Biochemist: The target is a response regulator transcription factor from Bacillota, possibly one domain of it, and its site poses a mixed chemical problem. Greasy and aromatic side chains (Phe16, Phe21, Tyr22, Ile71, Tyr74) sit among positive ones (Lys15, Lys25, Lys67, Arg82). A binder has to bury the first group and answer the charge of the second. What are we starting from?

Structural biologist: A nanobody whose second and third CDR loops do most of the touching. Every structure and every binding outcome here is a computer model's estimate; nothing has been measured. Residues are numbered sequentially along each chain.

Target sequence: MKNDESITFTTNERKFVNKLFYIDKIKNNSNKEILSKREKEVLQVLSQGLSNKEIAENLNISLATVKTHIIKIYSKLNVSSRVQAVEKAKKLSLL

Starting nanobody: EVQLLESGGGLVQPGGSLRLSCAASGRTISDLVMAWFRQAPGKERELVSEIILDGITKYADSVKGRFTISRDNSKNTLYLQMNSLKPEDTAVYYCNALDFPDDGIVEYWGQGTLVTVSS

Predicted starting complex, target first:
Amino acid sequence: MKNDESITFTTNERKFVNKLFYIDKIKNNSNKEILSKREKEVLQVLSQGLSNKEIAENLNISLATVKTHIIKIYSKLNVSSRVQAVEKAKKLSLL
Amino acid sequence: EVQLLESGGGLVQPGGSLRLSCAASGRTISDLVMAWFRQAPGKERELVSEIILDGITKYADSVKGRFTISRDNSKNTLYLQMNSLKPEDTAVYYCNALDFPDDGIVEYWGQGTLVTVSS
Repeated sequence: MKNDESITFTTNERKFVNKLFYIDKIKNNSNKEILSKREKEVLQVLSQGLSNKEIAENLNISLATVKTHIIKIYSKLNVSSRVQAVEKAKKLSLL
Repeated sequence: EVQLLESGGGLVQPGGSLRLSCAASGRTISDLVMAWFRQAPGKERELVSEIILDGITKYADSVKGRFTISRDNSKNTLYLQMNSLKPEDTAVYYCNALDFPDDGIVEYWGQGTLVTVSS
């Protein structure tokens, strides 16, 4: 299998992430805004190229909390990578 | 790299109980989204239960009230307590982990443990 990142990771990871119970519940319980205020803050810093650890330090939150926000961002934008998240966010004028 | 090893499966009578374990190595499970899936003969693999990084748990409707997912970070082990077992719970049960590194998503699977519920 060739190392083509756009084919293998994106398709399988999207299907699996979309099947998580947690993400479906959040969509049902939170509506109107695509991203919460905290998710927008994480997305902004993520778009600047910071690692998960650097995001955690920048926002003074735990690494686990950063990853939880990334899970929500990826699910809400229907993406599975930072490049996809940044591009989708630009199309939606979230950046 | 994360390695997942399930145990605790076996043959049990209807109404019985089993506790499945999934020992993880290579990473601390507190950094991972952990889940149990199952696959009955002739059926597709289905999500049974999940526990996310902040400890929130969710269950498929078919197992609510009977199954409990939990983890012990000190033993780096995920559990599934299965009570009031029914023949319909017969399946291979798989441990699953998701990590969200700086970019992308990484998924890990165990090899599975067989649970048979039969009189």

Biochemist: Begin in CDR3 with Gly104→Ala. The binder's glycine only grazes the target's Tyr74, Ser80 and Ser81. Is this substitution harmful or helpful?

Structural biologist: Harmful, apparently, and by a large predicted margin, so the parent stays. The model no longer settles on a reliable placement for the complex, so there are no new contacts to read. Perhaps the loop needs glycine's flexibility or small size here.

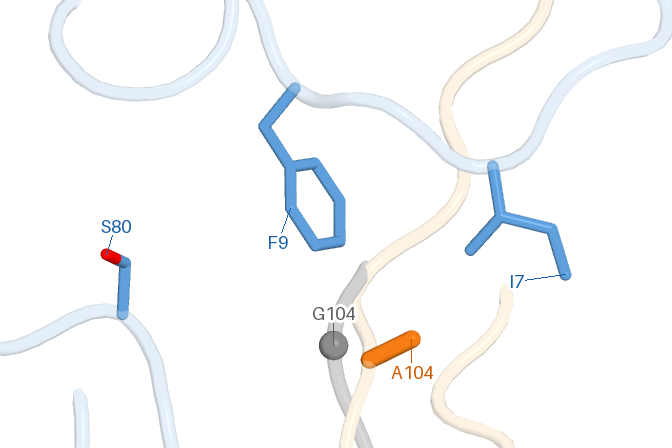
Close-up of Gly104→Ala, with the old side chain in gray, the new one in orange and the target's Ile7, Phe9 and Ser80 in blue. Throughout, dashed lines are the polar contacts of just the one model drawn; the description keeps to bonds found in a majority of the models.

Biochemist: Two positions back, the binder's Asp102 packs on the target's Ser51. Its side chain hydrogen-bonds to the backbone of Asn52, and its own backbone bonds to Arg82. Does Asp102→Asn strengthen or weaken the complex with the target?

Structural biologist: Weakens it, the model predicts, so the parent is unchanged. Again the variant has no trustworthy pose. Asparagine is close to aspartate in size but has no negative charge, so the loss of charge near Arg82 is a plausible cause.

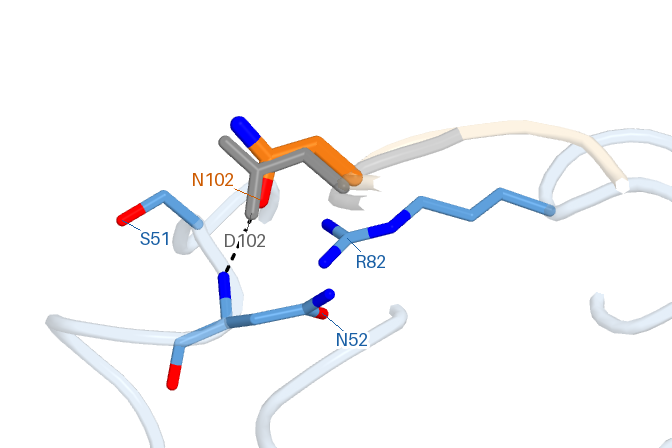
Close-up of Asp102→Asn beside the target's Ser51, Asn52 and Arg82.

Biochemist: Now CDR2, where the binder's Tyr59 lightly touches the target's Phe21. What's the binding verdict on Tyr59→Trp?

Structural biologist: Indifferent: no real change in predicted binding, and the parent is kept. The tryptophan touches Phe21 just as lightly. A larger aromatic ring seems to gain little where the contact is only marginal.

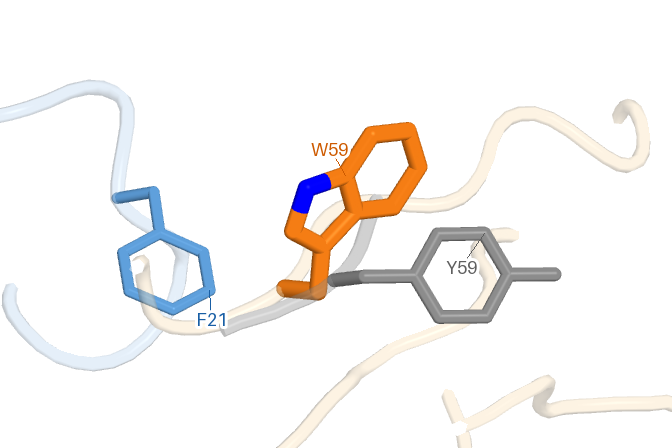
Close-up of Tyr59→Trp beside the target's Phe21.

Biochemist: Next to it, the binder's Lys58 packs on the target's Phe21 but lies close to Lys25, a like charge. Is the Lys58→Arg variant predicted to bind the target more strongly?

Structural biologist: No, it appears comparable, and the parent carries on. Arginine packs on both Phe21 and Tyr22, but the binder's Ile52 loses its own packing on Tyr22. One contact seems to have been traded for another, with the positive charge retained.

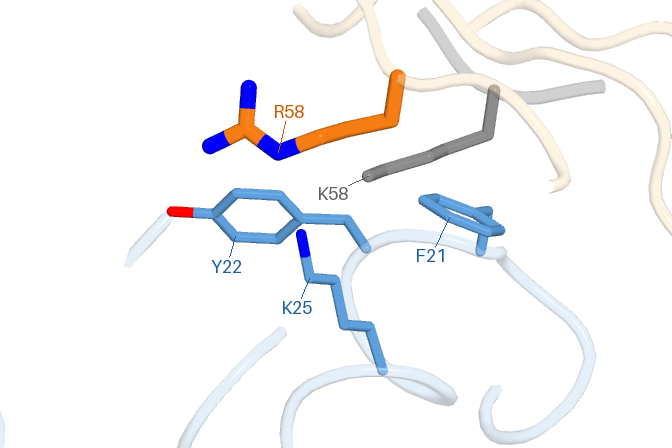
Close-up of Lys58→Arg beside the target's Phe21, Tyr22 and Lys25.

Biochemist: Glu50 looks busier. It packs on the target's Leu20 and Phe21, and its side chain hydrogen-bonds to the backbone of Phe21 and Tyr22. Compare the Glu50→Arg variant with the parent: which binds the target more tightly?

Structural biologist: Neither; they look equivalent in the prediction, so the parent remains. Yet the pose shifts. Arginine packs on Leu20 and bonds to its backbone instead. The binder's Phe37 and Leu98 gain packing on Leu20, and Phe100 on Phe21, while Leu47, Ile52 and Lys58 lose theirs on Phe21 or Tyr22. The gains may roughly offset the losses.

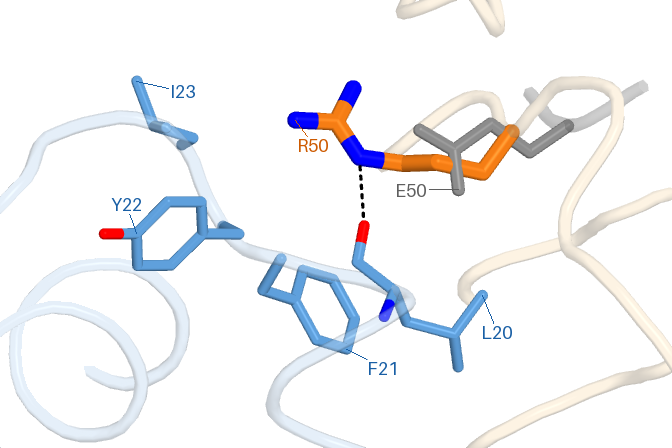
Close-up of Glu50→Arg beside the target's Leu20, Phe21, Tyr22 and Ile23.

Biochemist: Back to Asp102, with its contacts to the target's Ser51, Asn52 and Arg82 as before. Is Asp102→Thr harmful or helpful?

Structural biologist: Harmful, apparently; predicted binding is worse and the parent stands. No dependable pose emerges. Threonine is polar but uncharged, like asparagine, so both results fit a need for negative charge at this position.

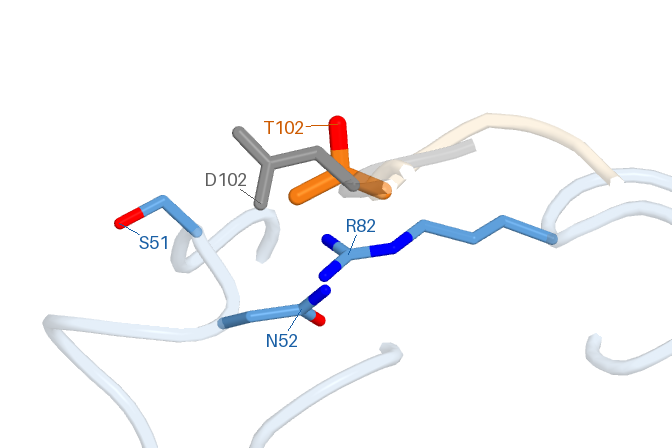
Close-up of Asp102→Thr, laid onto the earlier design's pose, beside the target's Ser51, Asn52 and Arg82.

Biochemist: In CDR1, the binder's Asp31 just reaches the target's Lys67. Does Asp31→Tyr strengthen or weaken the complex?

Structural biologist: Weakens it, with a large predicted loss, so the parent is retained. The model finds no reliable pose. Tyrosine removes a negative charge near a lysine and adds bulk; either could be to blame.

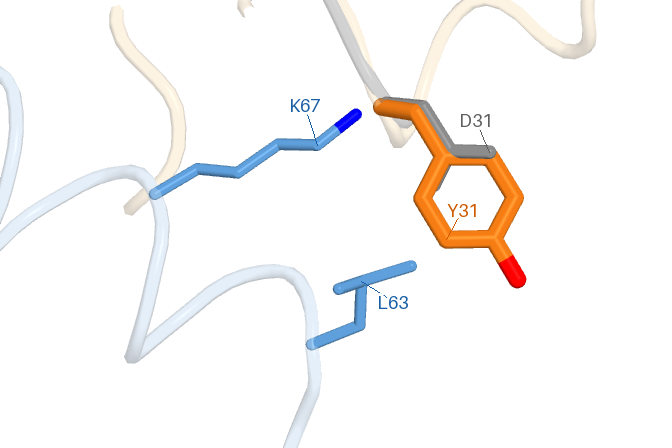
Close-up of Asp31→Tyr, laid onto the earlier design's pose, beside the target's Leu63 and Lys67.

Biochemist: The binder's Asp103 packs on the target's Arg82, and its side chain hydrogen-bonds to that residue's backbone. What's the binding verdict on Asp103→Leu?

Structural biologist: Unfavorable: weaker predicted binding, and the parent holds. The variant's placement is too uncertain to interpret. Leucine cannot make a side-chain hydrogen bond and brings no charge to Arg82, which probably counts against it.

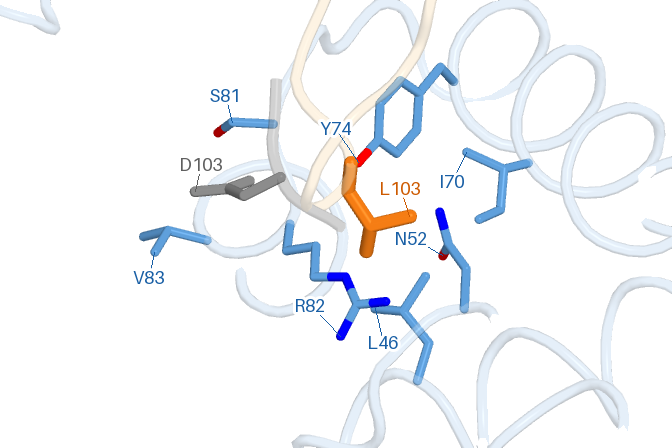
Close-up of Asp103→Leu, laid onto the earlier design's pose, with nearby target residues including Asn52, Tyr74 and Arg82.

Biochemist: In CDR2, the binder's Leu53 packs on the target's Lys67. Is the Leu53→Tyr variant predicted to bind more strongly?

Structural biologist: No, it appears comparable, so the parent is unaltered. Tyrosine packs on Lys67 and also on Ile71. That extra contact brings no predicted gain, and the contacts don't say why.

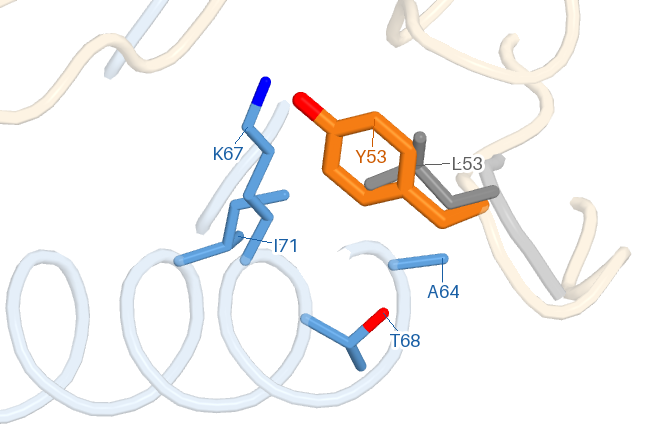
Close-up of Leu53→Tyr beside the target's Ala64, Lys67, Thr68 and Ile71.

Biochemist: The binder's Ile56 packs on the target's Tyr22. Compare the Ile56→Val variant with the parent: which binds more tightly?

Structural biologist: Neither; the model rates them about equal, and the parent stays in place. Valine, being shorter, has no steady contact with the target. The packing on Tyr22 therefore seems to contribute little.

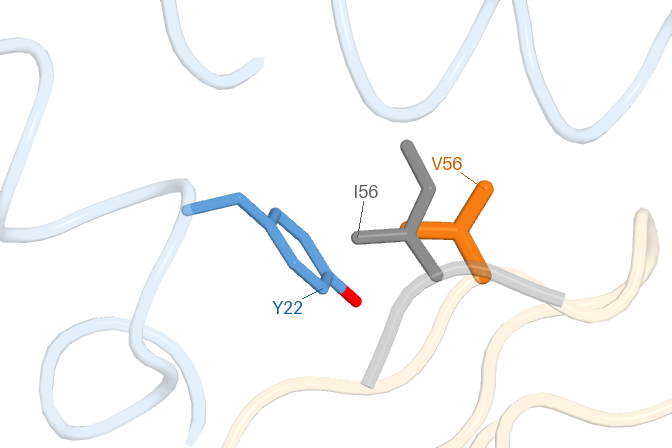
Close-up of Ile56→Val beside the target's Tyr22.

Biochemist: At the base of CDR3, the binder's Asn96 has no steady contact with the target. Is Asn96→Leu harmful or helpful?

Structural biologist: Helpful, apparently: predicted binding improves, and this variant becomes the new parent. Leucine itself only brushes Phe16. Elsewhere on the binder, Asp31 now forms a salt bridge with Lys67, Leu53 packs on Ile71, and Ala60 packs on Phe21. The benefit may be largely indirect, though how leucine brings it about isn't clear from the contacts.

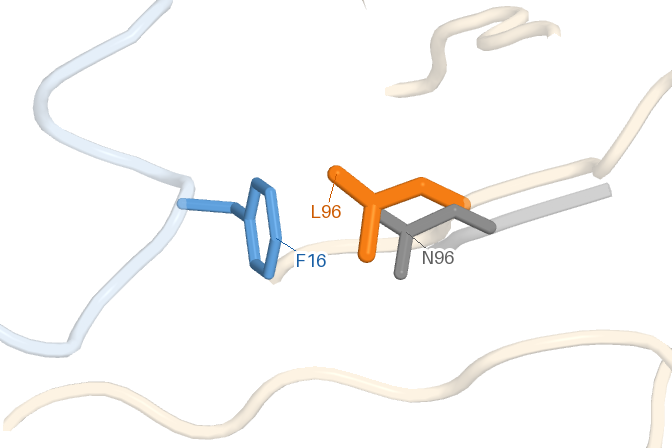
Close-up of Asn96→Leu beside the target's Phe16.

Biochemist: In this new parent, the binder's Asp103 has no steady contact with the target. Does Asp103→Thr strengthen or weaken the complex?

Structural biologist: Weakens it, according to the model, so the Leu96 parent is kept. This happens despite new contacts: a backbone-to-backbone hydrogen bond from Thr103 to Arg82, another from Ile105 to Ser80, and packing of Phe100 on Lys67. But Asp31 loses its salt bridge with Lys67, and Leu53 its packing on Ile71. Those losses, or the missing negative charge at 103, could explain the result.

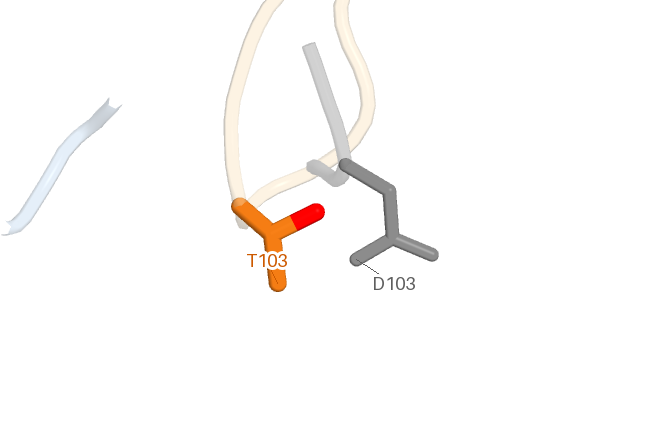
Close-up of Asp103→Thr, where no target residue is close enough to be drawn.

Biochemist: Gly104 again, which in this parent only skims the target's Ser80. What's the binding verdict on Gly104→Glu?

Structural biologist: Unfavorable: much weaker predicted binding, with the parent unchanged. No credible pose appears. Both alanine and the larger, charged glutamate fare badly here, which suggests that any side chain at this position is a problem.

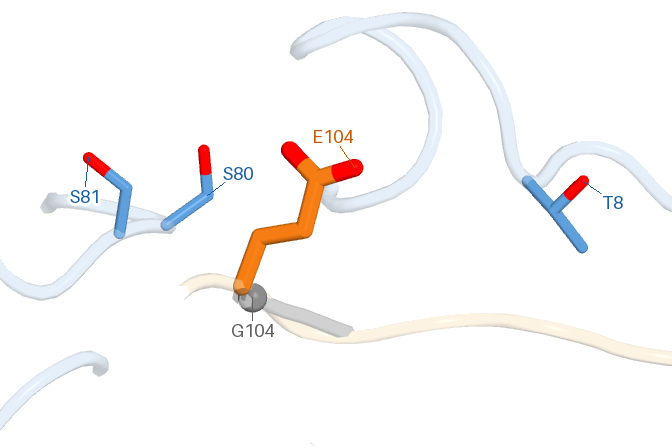
Close-up of Gly104→Glu beside the target's Thr8, Ser80 and Ser81.

Biochemist: Glu50→Arg returns, now with Leu96 present. The binder's glutamate still packs on Leu20 and Phe21 and bonds to the backbone of Phe21 and Tyr22. Is the variant predicted to bind more strongly?

Structural biologist: No, it appears to bind more weakly, so the parent remains. The pose shifts again, and arginine keeps only Leu20, by packing and a backbone hydrogen bond. Glu107 gains packing on the target's Glu13, but Asp31 loses its salt bridge with Lys67, and Leu47 and Ile52 lose their packing on Phe21 and Tyr22. This parent probably has more to lose from a shift than the first one did.

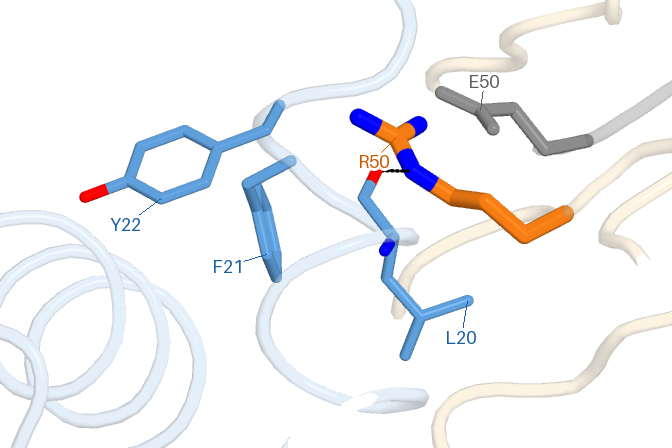
Close-up of Glu50→Arg in the Leu96 parent, beside the target's Leu20, Phe21 and Tyr22.

Biochemist: In CDR3, the binder's Phe100 packs on the target's Val17 and Ile71, while its backbone hydrogen-bonds to Asn52. Compare the Phe100→Tyr variant with the parent: which binds more tightly?

Structural biologist: The Phe100→Tyr variant, by a large predicted margin, and it becomes the parent. Tyrosine keeps the backbone bond and packs on Ile70, Ile71 and Tyr74, although Ala60 loses its contact with Phe21. An aromatic ring with a polar hydroxyl may suit this partly greasy, partly polar surface, but the contacts alone don't account for so large a gain.

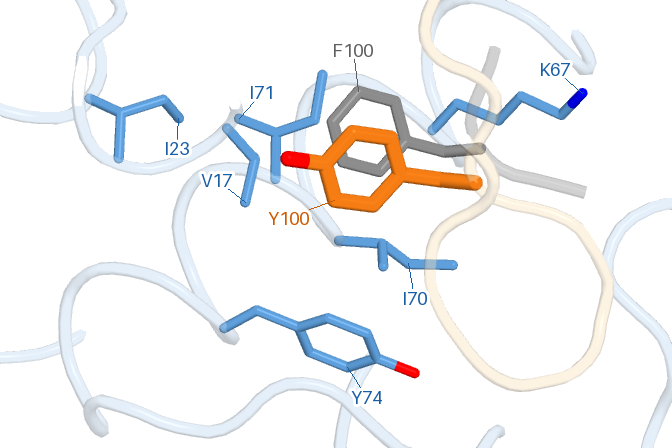
Close-up of Phe100→Tyr beside target residues including Val17, Ile70, Ile71 and Tyr74.

Biochemist: The binder's Leu53 now packs on the target's Lys67 and Ile71. Is Leu53→Ile harmful or helpful?

Structural biologist: Helpful, apparently; predicted binding improves again and the variant is carried forward as the parent. Isoleucine holds Lys67 and Ile71 and adds Ala64, while Glu107 gains packing on Lys15. The branched, greasy side chain probably fits this patch a little more fully.

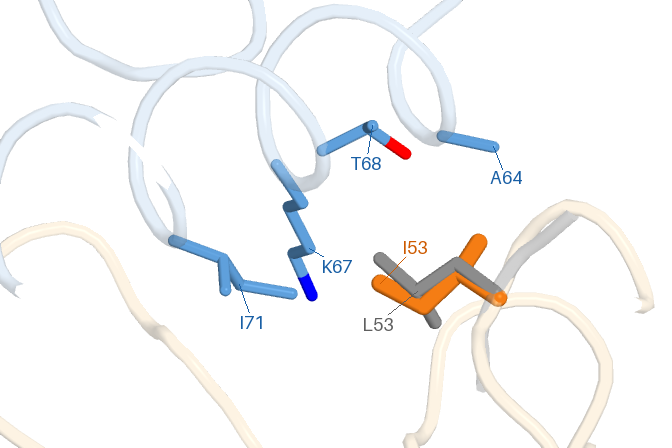
Close-up of Leu53→Ile beside the target's Ala64, Lys67, Thr68 and Ile71.

Biochemist: So which design is best overall?

Structural biologist: The one carrying Asn96→Leu, Phe100→Tyr and Leu53→Ile together. It is predicted to bind far more strongly than the starting nanobody, and its modelled interface is confident.

Best design: EVQLLESGGGLVQPGGSLRLSCAASGRTISDLVMAWFRQAPGKERELVSEIIIDGITKYADSVKGRFTISRDNSKNTLYLQMNSLKPEDTAVYYCLALDYPDDGIVEYWGQGTLVTVSS

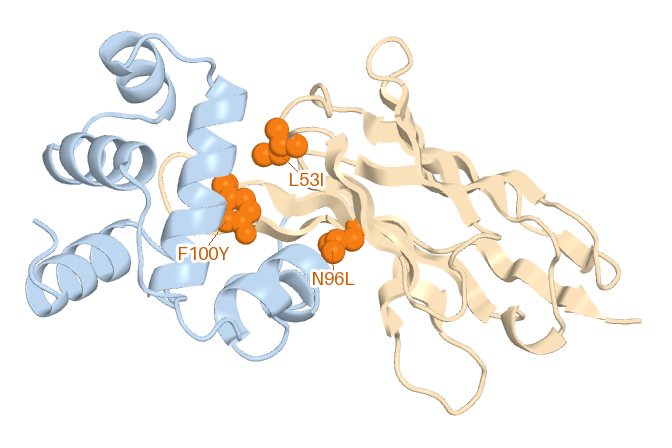
The whole final complex, with the target in pale blue, the binder in pale orange and the side chains that differ from the start as orange spheres.

Biochemist: What, then, does this target want from a binder?

Structural biologist: The predictions favor negative charge facing the positive residues. Asp31 and Asp99 form salt bridges with Lys67 in the final model, and Asp102 and Asp103 sit by Arg82. Every replacement tried at 31, 102 and 103 is predicted to weaken binding; position 99 is untested.

They also favor an aromatic side chain at 100, with tyrosine well ahead of phenylalanine, against Ile70, Ile71 and Tyr74. At 53 they favor a greasy, branched side chain over Ala64 and Ile71. Tyrosine there merely matches leucine, and it was tried only in the original parent. Leucine at 96 helps, probably through its neighbors.

Biochemist: And what should be avoided?

Structural biologist: Any side chain at 104, judging by alanine and glutamate, and loss of the acid at 31, 102 or 103. Glutamate is the safer choice at 50, since arginine there is neutral in the first parent but harmful once Leu96 is present. Positions 56, 58 and 59 look tolerant of the similar residues tried, so they offer little leverage. Whether any of these designs really binds remains unknown.